# Designing a minibinder for mannitol-specific phosphotransferase enzyme IIA

Our target is the mannitol-specific phosphotransferase enzyme IIA component from Actinomycetota.

Target sequence: MLKAYRMENVSVAEVEAISLGEQGENHVEAIARVSSMLEELGAVEPGYGDSMLARESVISTYLGHGIALPHCTYEDRRLIKRTALVLAQYPSGITWGDEDEPAYLVFGLAAVGEEHMAVMAHLAEVLDDEELCDRLSNTTDAAFVRETLSAQPE

Starting minibinder: MSERARLRRALVLRMHLKLGGGSVEEVAEAFAEQFPASEENLEVVREVAEEFLREVEEAGLTEEEKGELPRGLSLEAVLEAVREAWRRR

Here is the predicted structure of the unmutated complex.
């Protein structure tokens, strides 16, 4: 049961690429950054970032607590080559649309189906700790971030 | 229930409502898989669903844009779907 938000047959609960200490002004720049990271990994086709922006305009993908999870429109799931999750960290915060709070942790997601659920469960396990999120938002230690976001709950 | 536990449940449901295509039933199943039936968990579901529905109403979405949201979205539908998902478990 507690084995894990990371299921035995699903190994996509890890953040595949991490970029700390990003500087930017707003969500448009952050979405461009995380889509570029997903493209560099070979996880998505070109145009994924435009789809993330289109999806953001419907209902913001900001989740609260300084966390955003931009992803594509339903139709543009066809641009996903494989599941991947990336993180861009903005320690000074960025403006996210009309949200009252800045974003500090921007997770770019490419996922479908059951893999989508595993990624969501993993993020929730890590991100419900306000003190931990503050540390993730300010750290310069990539190993800490990778270990924290890869940990299985016991 | 602790405040941290309440926030975790709220975050999970919010993630699924904002990120999952498909139906209210699928969102409810995902939530019910992680969190057991309880009065406290049902109240979290109510609070999050009300907040999300206000956000949707304020957004003034076109019919095409509503396609990015779970099908069958209403407060009553979310609550009933979660109760039903719990009954099946």
């Amino acid at each position: 049961m507690l084995k894990a938000y990371r299921m035995e047959n699903v190994s996509v609960a890890e953040v595949e690429a991490i970029s700390l200490g990003e500087q930017g002004e707003n969500h448009v720049e952050a979405i461009a950054r995380v889509s570029s990271m997903l493209e560099e990994l070979g996880a998505v086709e070109p145009g994924y970032g435009d789809s993330m922006l289109a999806r953001e305009s419907v209902i913001s993908t900001y989740l609260g607590h300084g966390i955003a999870l931009p992803h594509c429109t339903y139709e543009d799931r066809r641009l996903i080559k494989r599941t991947a999750l990336v993180l861009a960290q903005y320690p000074s915060g960025i403006t996210w649309g009309d949200e009252d709070e800045p974003a500090y942790l921007v997770f770019g997601l490419a996922a479908v189906g059951e893999e989508h659920m595993a990624v969501m469960a993993h993020l929730a396990e890590v991100l419900d700790d306000e003190e931990l999120c503050d540390r993730l938002s300010n750290t310069t230690d990539a190993a800490f971030v990778r270990e924290t976001l890869s940990a299985q709950p016991e | 229930m602790s405040e941290r536990a309440r926030l975790r449940r709220a975050l999970v449901l919010r993630m699924h409502l904002k990120l999952g295509g498909g139906s209210v039933e699928e969102v409810a199943e995902a939530f019910a898989e992680q969190f057991p039936a309880s009065e406290e968990n049902l109240e979290v579901v109510r609070e999050v669903a009300e907040e999300f529905l206000r956000e949707v109403e304020e957004a003034g979405l076109t019919e095409e844009e509503k396609g990015e949201l779970p099908r069958g979205l209403s407060l009553e539908a979310v609550l009933e779907a979660v109760r039903e998902a719990w009954r099946r478990r």

All the structures and binding effects we discuss are computed predictions, not laboratory measurements.

## Helix 1 and the target's loop around Tyr62

We begin with Lys18 to Arg, in the binder's first helix. The lysine hydrogen-bonds to the target's backbone at Ser60 and Tyr62, while its own backbone bonds to Arg55. This mutation is predicted to be deleterious. Arginine keeps the Arg55 and Ser60 bonds and leans on Ile59, but loses Tyr62. The charge is unchanged, so lysine's compact tip probably fits this loop better.

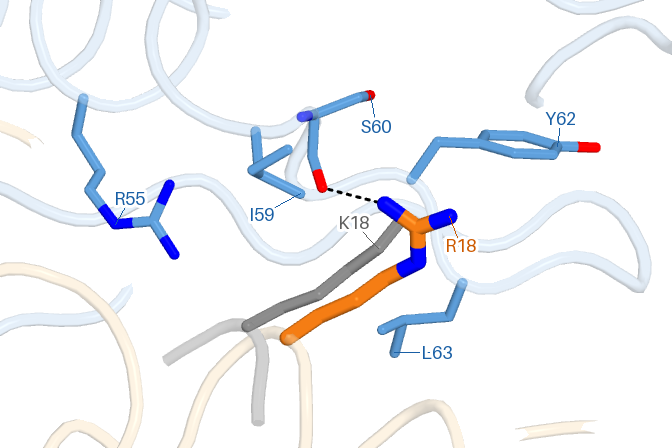
Lys18 to Arg near the target's Arg55, Ser60 and Tyr62, with the old side chain gray, the new one orange and target residues blue. The close-ups each come from a single predicted structure, whose polar contacts are dashed; the text follows the consensus of the predictions, so the two can differ.

Now pair Lys18 to Asp with Arg14 to Tyr. The binder's Arg14 rests against the target's Leu63 and hydrogen-bonds to its backbone. The mutant ranks far worse, and the calculation cannot place it reliably, so we have no new contacts to read. Losing both positively charged donors to the loop is a plausible cause, though we cannot divide the blame.

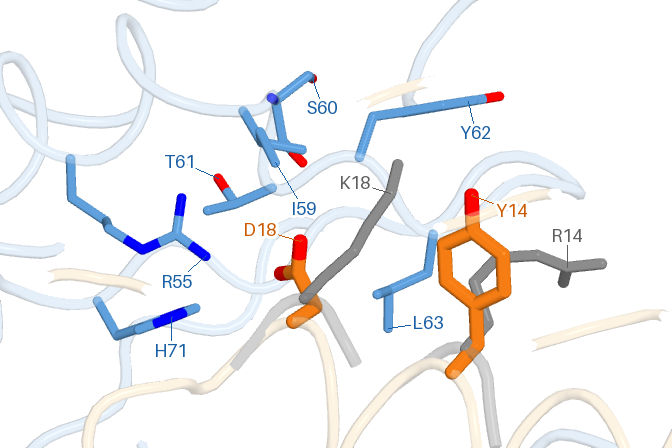
Lys18 to Asp and Arg14 to Tyr beside the target's Ser60, Tyr62 and Leu63.

## The rim of the interface

Next come Gln34 to Tyr in helix 2 and Glu68 to Val in helix 4. Gln34 only grazes the target's Ala121, whereas Glu68 lies against Arg55, Val58 and Thr73 and hydrogen-bonds to the Tyr74 backbone. The calculation disfavors the pair. The tyrosine settles on Ala121, but the valine retains only Val58. Its lost reach and hydrogen bond may be responsible, although either mutation could contribute.

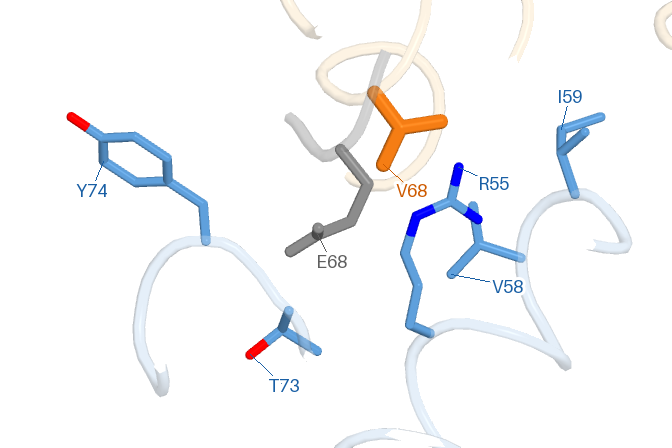
Glu68 to Val facing the target's Arg55, Val58, Thr73 and Tyr74.

Back on helix 1, take Leu7 to Arg, where the leucine hardly reaches the target's His65. This mutation is predicted to be beneficial, and the mutant becomes the running best. Arginine lies against His65 and Glu130 and forms a salt bridge with the latter. A long, positive side chain seems well suited to this acidic edge of the target.

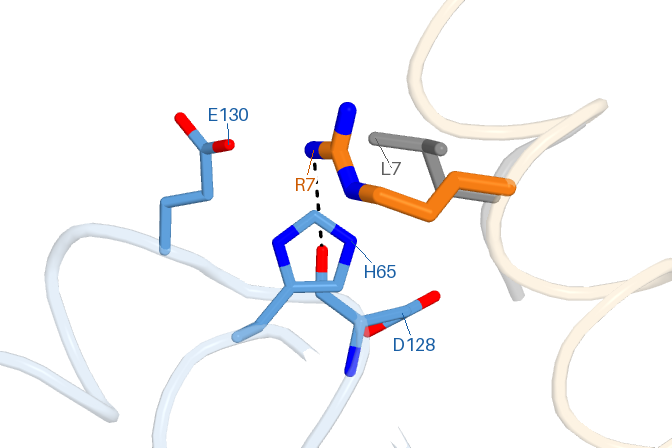
Leu7 to Arg near the target's His65, Asp128 and Glu130.

## Around the target's Val58 and Ile59

With Arg7 in place, consider Leu61 to Tyr. This leucine, in a binder loop, covers the target's Val58 and Ile59. We get a mutant that is expected to be a weaker binder. Tyrosine touches the same pair, and elsewhere the binder's Phe52 gains contact with Ile59 and its Glu68 a salt bridge with Arg55. The contacts don't explain the decline; perhaps a flat ring fits these branched side chains less snugly.

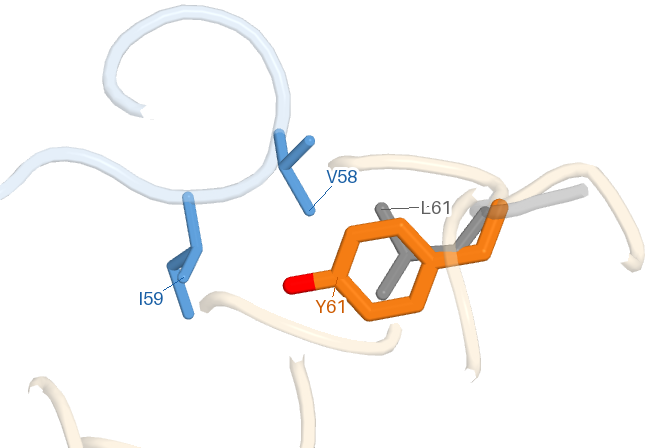
Leu61 to Tyr against the target's Val58 and Ile59.

The next mutant combines Gly21 to Pro, in the loop after helix 1, with Val56 to Leu in helix 3. The glycine just brushes the target's Tyr74, and the valine sits on Ile59. Together they rank worse than the running best. Proline now rests on Tyr74 and leucine still meets Ile59, so the cause is not evident. A stiffened loop or a crowded helix is conceivable.

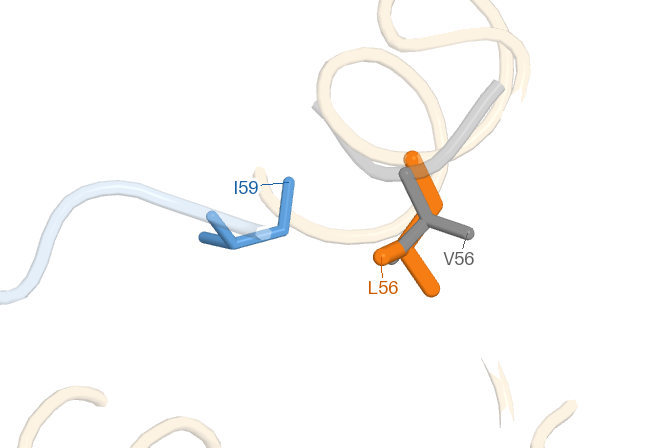
Val56 to Leu beside the target's Ile59.

What about Glu65 to Gln, at a helix 4 residue that leans on the target's Val58? The change is predicted to be neutral, and we keep the glutamate. Glutamine makes the same contact, which suggests that the charge matters little here.

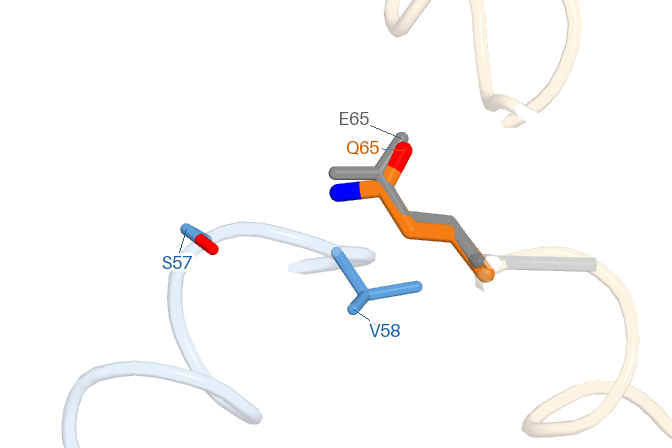
Glu65 to Gln near the target's Ser57 and Val58.

Now we change Glu68 to Thr, on its own. In the running best, this glutamate spans the target's Arg55, Val58, Thr73 and Tyr74 and bonds to the Tyr74 backbone. The mutation is disfavored by the calculation. Like valine earlier, threonine touches only Val58. Both are short and branched, so a polar group alone is apparently not enough without the length to deliver it.

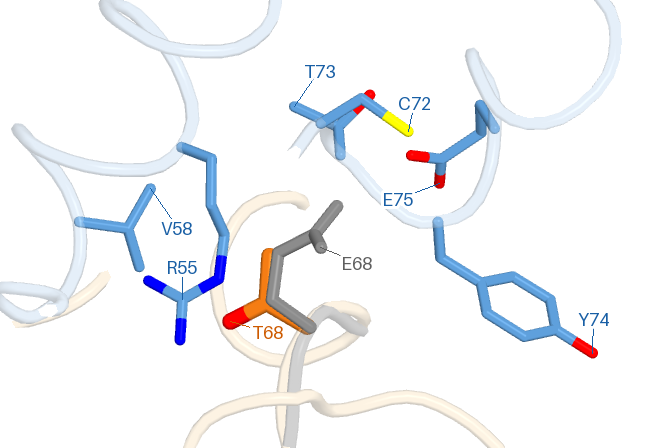
Glu68 to Thr facing the target's Arg55, Val58, Thr73 and Tyr74.

In helix 3 we have Glu55 to Phe, replacing a side chain that lies against the target's Ile59. The predicted effect is strongly deleterious. Phenylalanine finds no lasting partner on the target. Contacts also rearrange along helix 1: some appear, but the binder's Arg4 stops packing against Asp129, Arg7 leaves His65, and Lys18 loses a backbone bond to His71. The bulky ring may disturb how the whole binder sits.

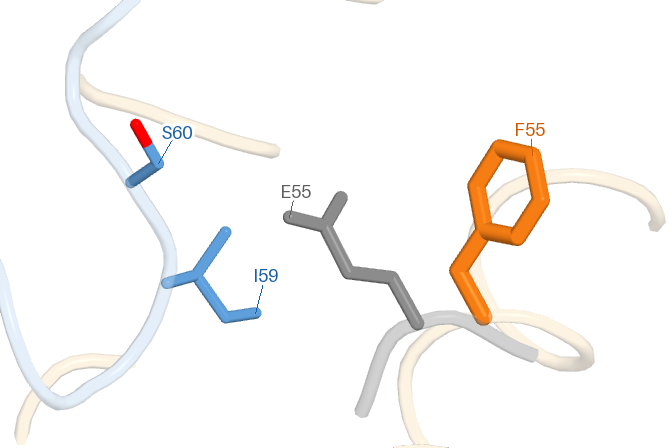
Glu55 to Phe near the target's Ile59 and Ser60.

## The hydrophobic surfaces and their margins

On helix 2, Glu33 to Gln alters a residue that scarcely meets the target's Met117. It ranks about level with the running best and is not carried forward. Glutamine is just as loosely engaged, so this position probably contributes little.

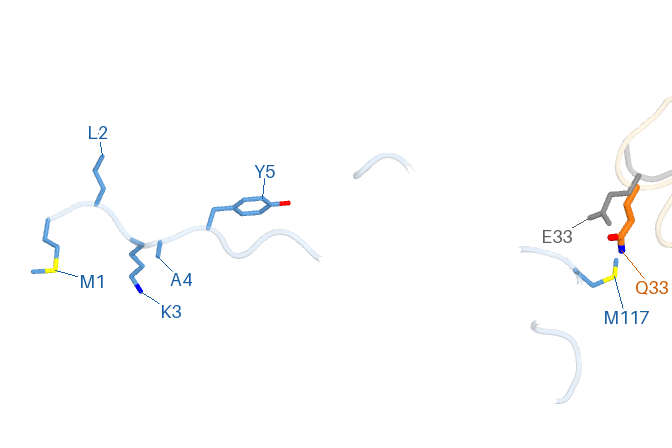
Glu33 to Gln near the target's Met117 and its N-terminal residues.

Now take Leu11 to Glu, in helix 1, where the leucine nestles against the target's Ala124 and Leu127. This one is expected to bind more weakly. Glutamate trades those contacts for a hydrogen bond to His65, and the binder shifts, breaking the salt bridge from its Arg8 to the target's Glu125. A carboxylate is likely a poor match for a greasy patch bordered by acidic residues.

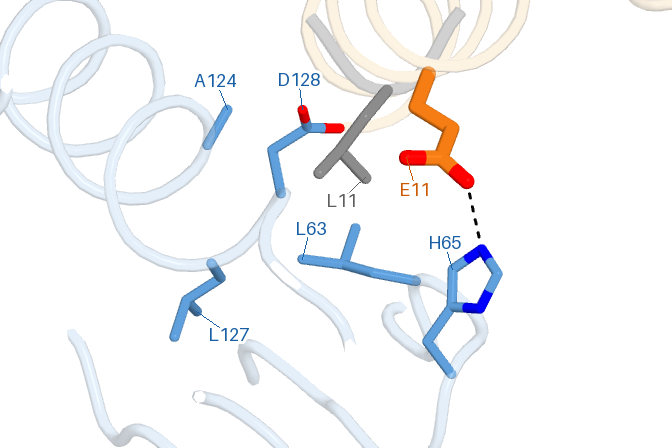
Leu11 to Glu among the target's Leu63, His65, Ala124 and Leu127.

We return to the binder loop covering the target's Val58 and Ile59, with Leu61 to Trp. The calculation strongly disfavors it. Tryptophan keeps both contacts and even hydrogen-bonds to the Val58 backbone, so the contacts again offer no explanation. Since tyrosine ranks worse and the larger tryptophan far worse, we can infer that there is little room for an aromatic ring.

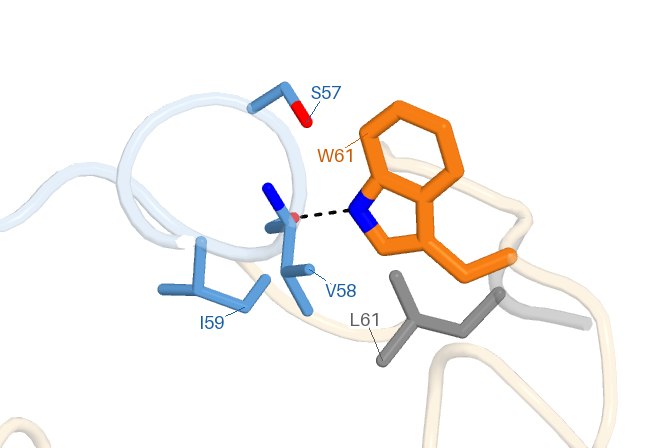
Leu61 to Trp beside the target's Ser57, Val58 and Ile59.

Here is another pair: Val12 to Phe in helix 1 and Gly67 to Trp in helix 4. In the running best, the valine only skims the target's Ala124, and the glycine has no stable contact. The combination is expected to be a stronger binder, and both mutations are carried forward.

Phenylalanine spreads over the target's Met120, Ala121 and Ala124, where the small alanines leave space for a ring, while tryptophan makes no consistent contact. The binder's Leu11 gains His65, though its Arg7 loses the Glu130 salt bridge and its Glu55 eases off Ile59. The new hydrophobic packing is a tempting explanation, but neither mutation is tested alone.

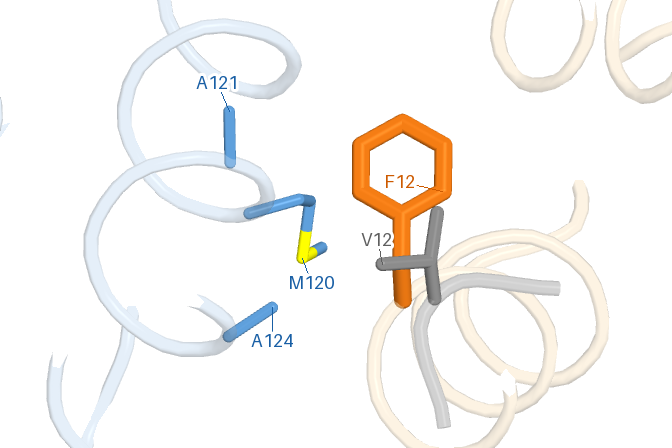
Val12 to Phe over the target's Met120, Ala121 and Ala124.

Further along helix 1 is Leu19 to Tyr. The leucine contacts the target's His71, His116 and Met120. The calculation favors this mutant, making it the new running best. Tyrosine keeps those partners and reaches Arg77 and Leu109, while its backbone hydrogen-bonds to Arg77. Elsewhere, the binder's Arg7 gains a hydrogen bond to His65 and its Met15 meets Ala124. The larger ring probably fills this partly polar pocket more completely.

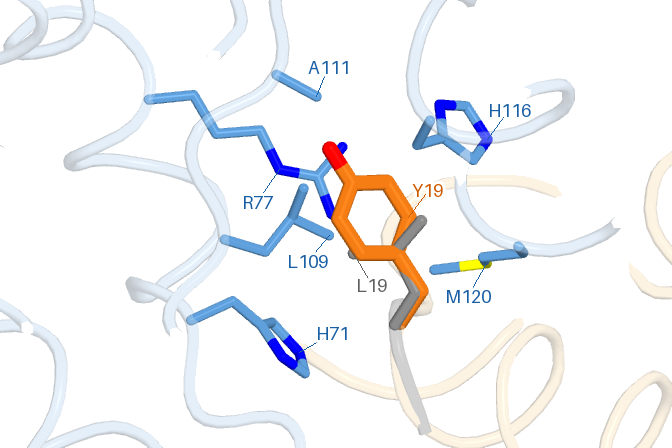
Leu19 to Tyr among the target's His71, Arg77, Leu109, His116 and Met120.

## The edge of helix 3

Consider Ala59 to Met, at a binder position just within reach of the target's Val58 and Ile59. The prediction is neutral, so alanine stays. Methionine merely brushes Ser57 and Val58, and although the binder's Phe52 gains contact with Ile59, the extra length seems to bury little surface.

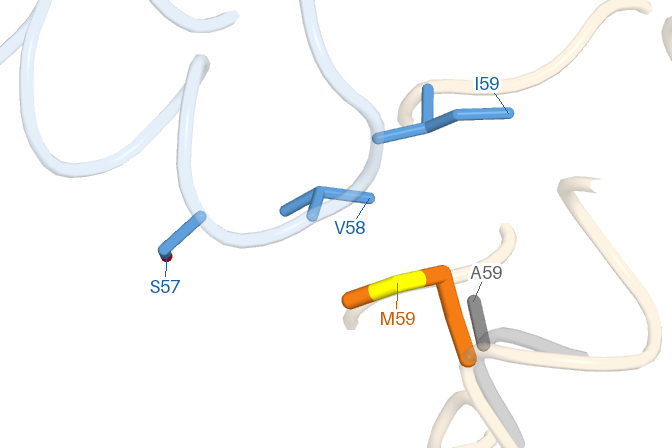
Ala59 to Met near the target's Ser57, Val58 and Ile59.

Then there is Glu55 to Gly, where the glutamate now has only a glancing contact with the target's Ile59. The ranking is essentially unchanged, and the running best stands. Glycine is equally marginal at the interface. This side chain appears dispensable here, which suggests that phenylalanine's earlier penalty comes from the added ring more than from the missing glutamate.

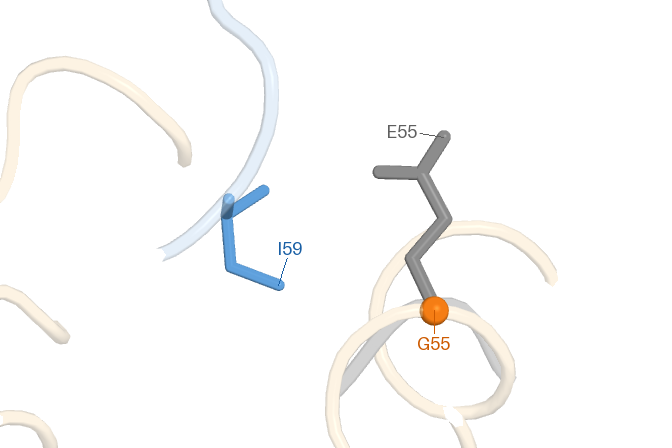
Glu55 to Gly beside the target's Ile59.

## What this target wants

The best design overall carries Leu7 to Arg, Val12 to Phe, Leu19 to Tyr and Gly67 to Trp. It ranks far better than the starting design, and its interface is predicted with confidence.

Final sequence: MSERARRRRALFLRMHLKYGGGSVEEVAEAFAEQFPASEENLEVVREVAEEFLREVEEAGLTEEEKWELPRGLSLEAVLEAVREAWRRR

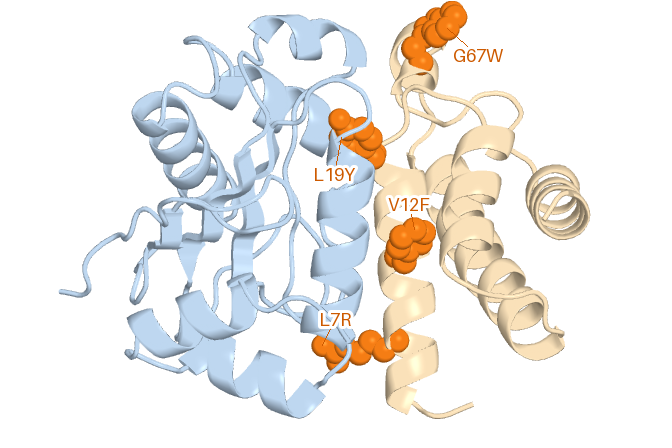
The final complex, with the target pale blue, the binder pale orange and the side chains that differ from the start as orange spheres.

The predictions favor a binder whose first helix carries most of the interface. Its middle is hydrophobic: Leu11 on the target's Leu127, Phe12 on Ala121 and Ala124, Met15 between Leu63 and Met120, and Tyr19 reaching His71, Leu109 and His116. Of the two aromatics, only Tyr19 is supported by a single mutation.

Around that core, they favor long, positive side chains. The binder's Arg4, Arg7 and Arg8 face the target's acidic stretch from Glu125 to Glu130, while Arg14 and Lys18 donate hydrogen bonds to the backbone between Ser60 and Leu63. At the second patch, the binder's Val56 and Leu61 provide modest aliphatic side chains for the target's Val58 and Ile59, and Glu68 has the length to reach Tyr74. Binder positions 33, 59 and 65 tolerate the changes tried.

The predictions argue against an acid at binder position 11, arginine at 18, removing both positive charges at 14 and 18, short branched residues at 68, and aromatic rings at 55 or 61. They favor added bulk where helix 1 has space to fill, and restraint around the target's Val58 and Ile59.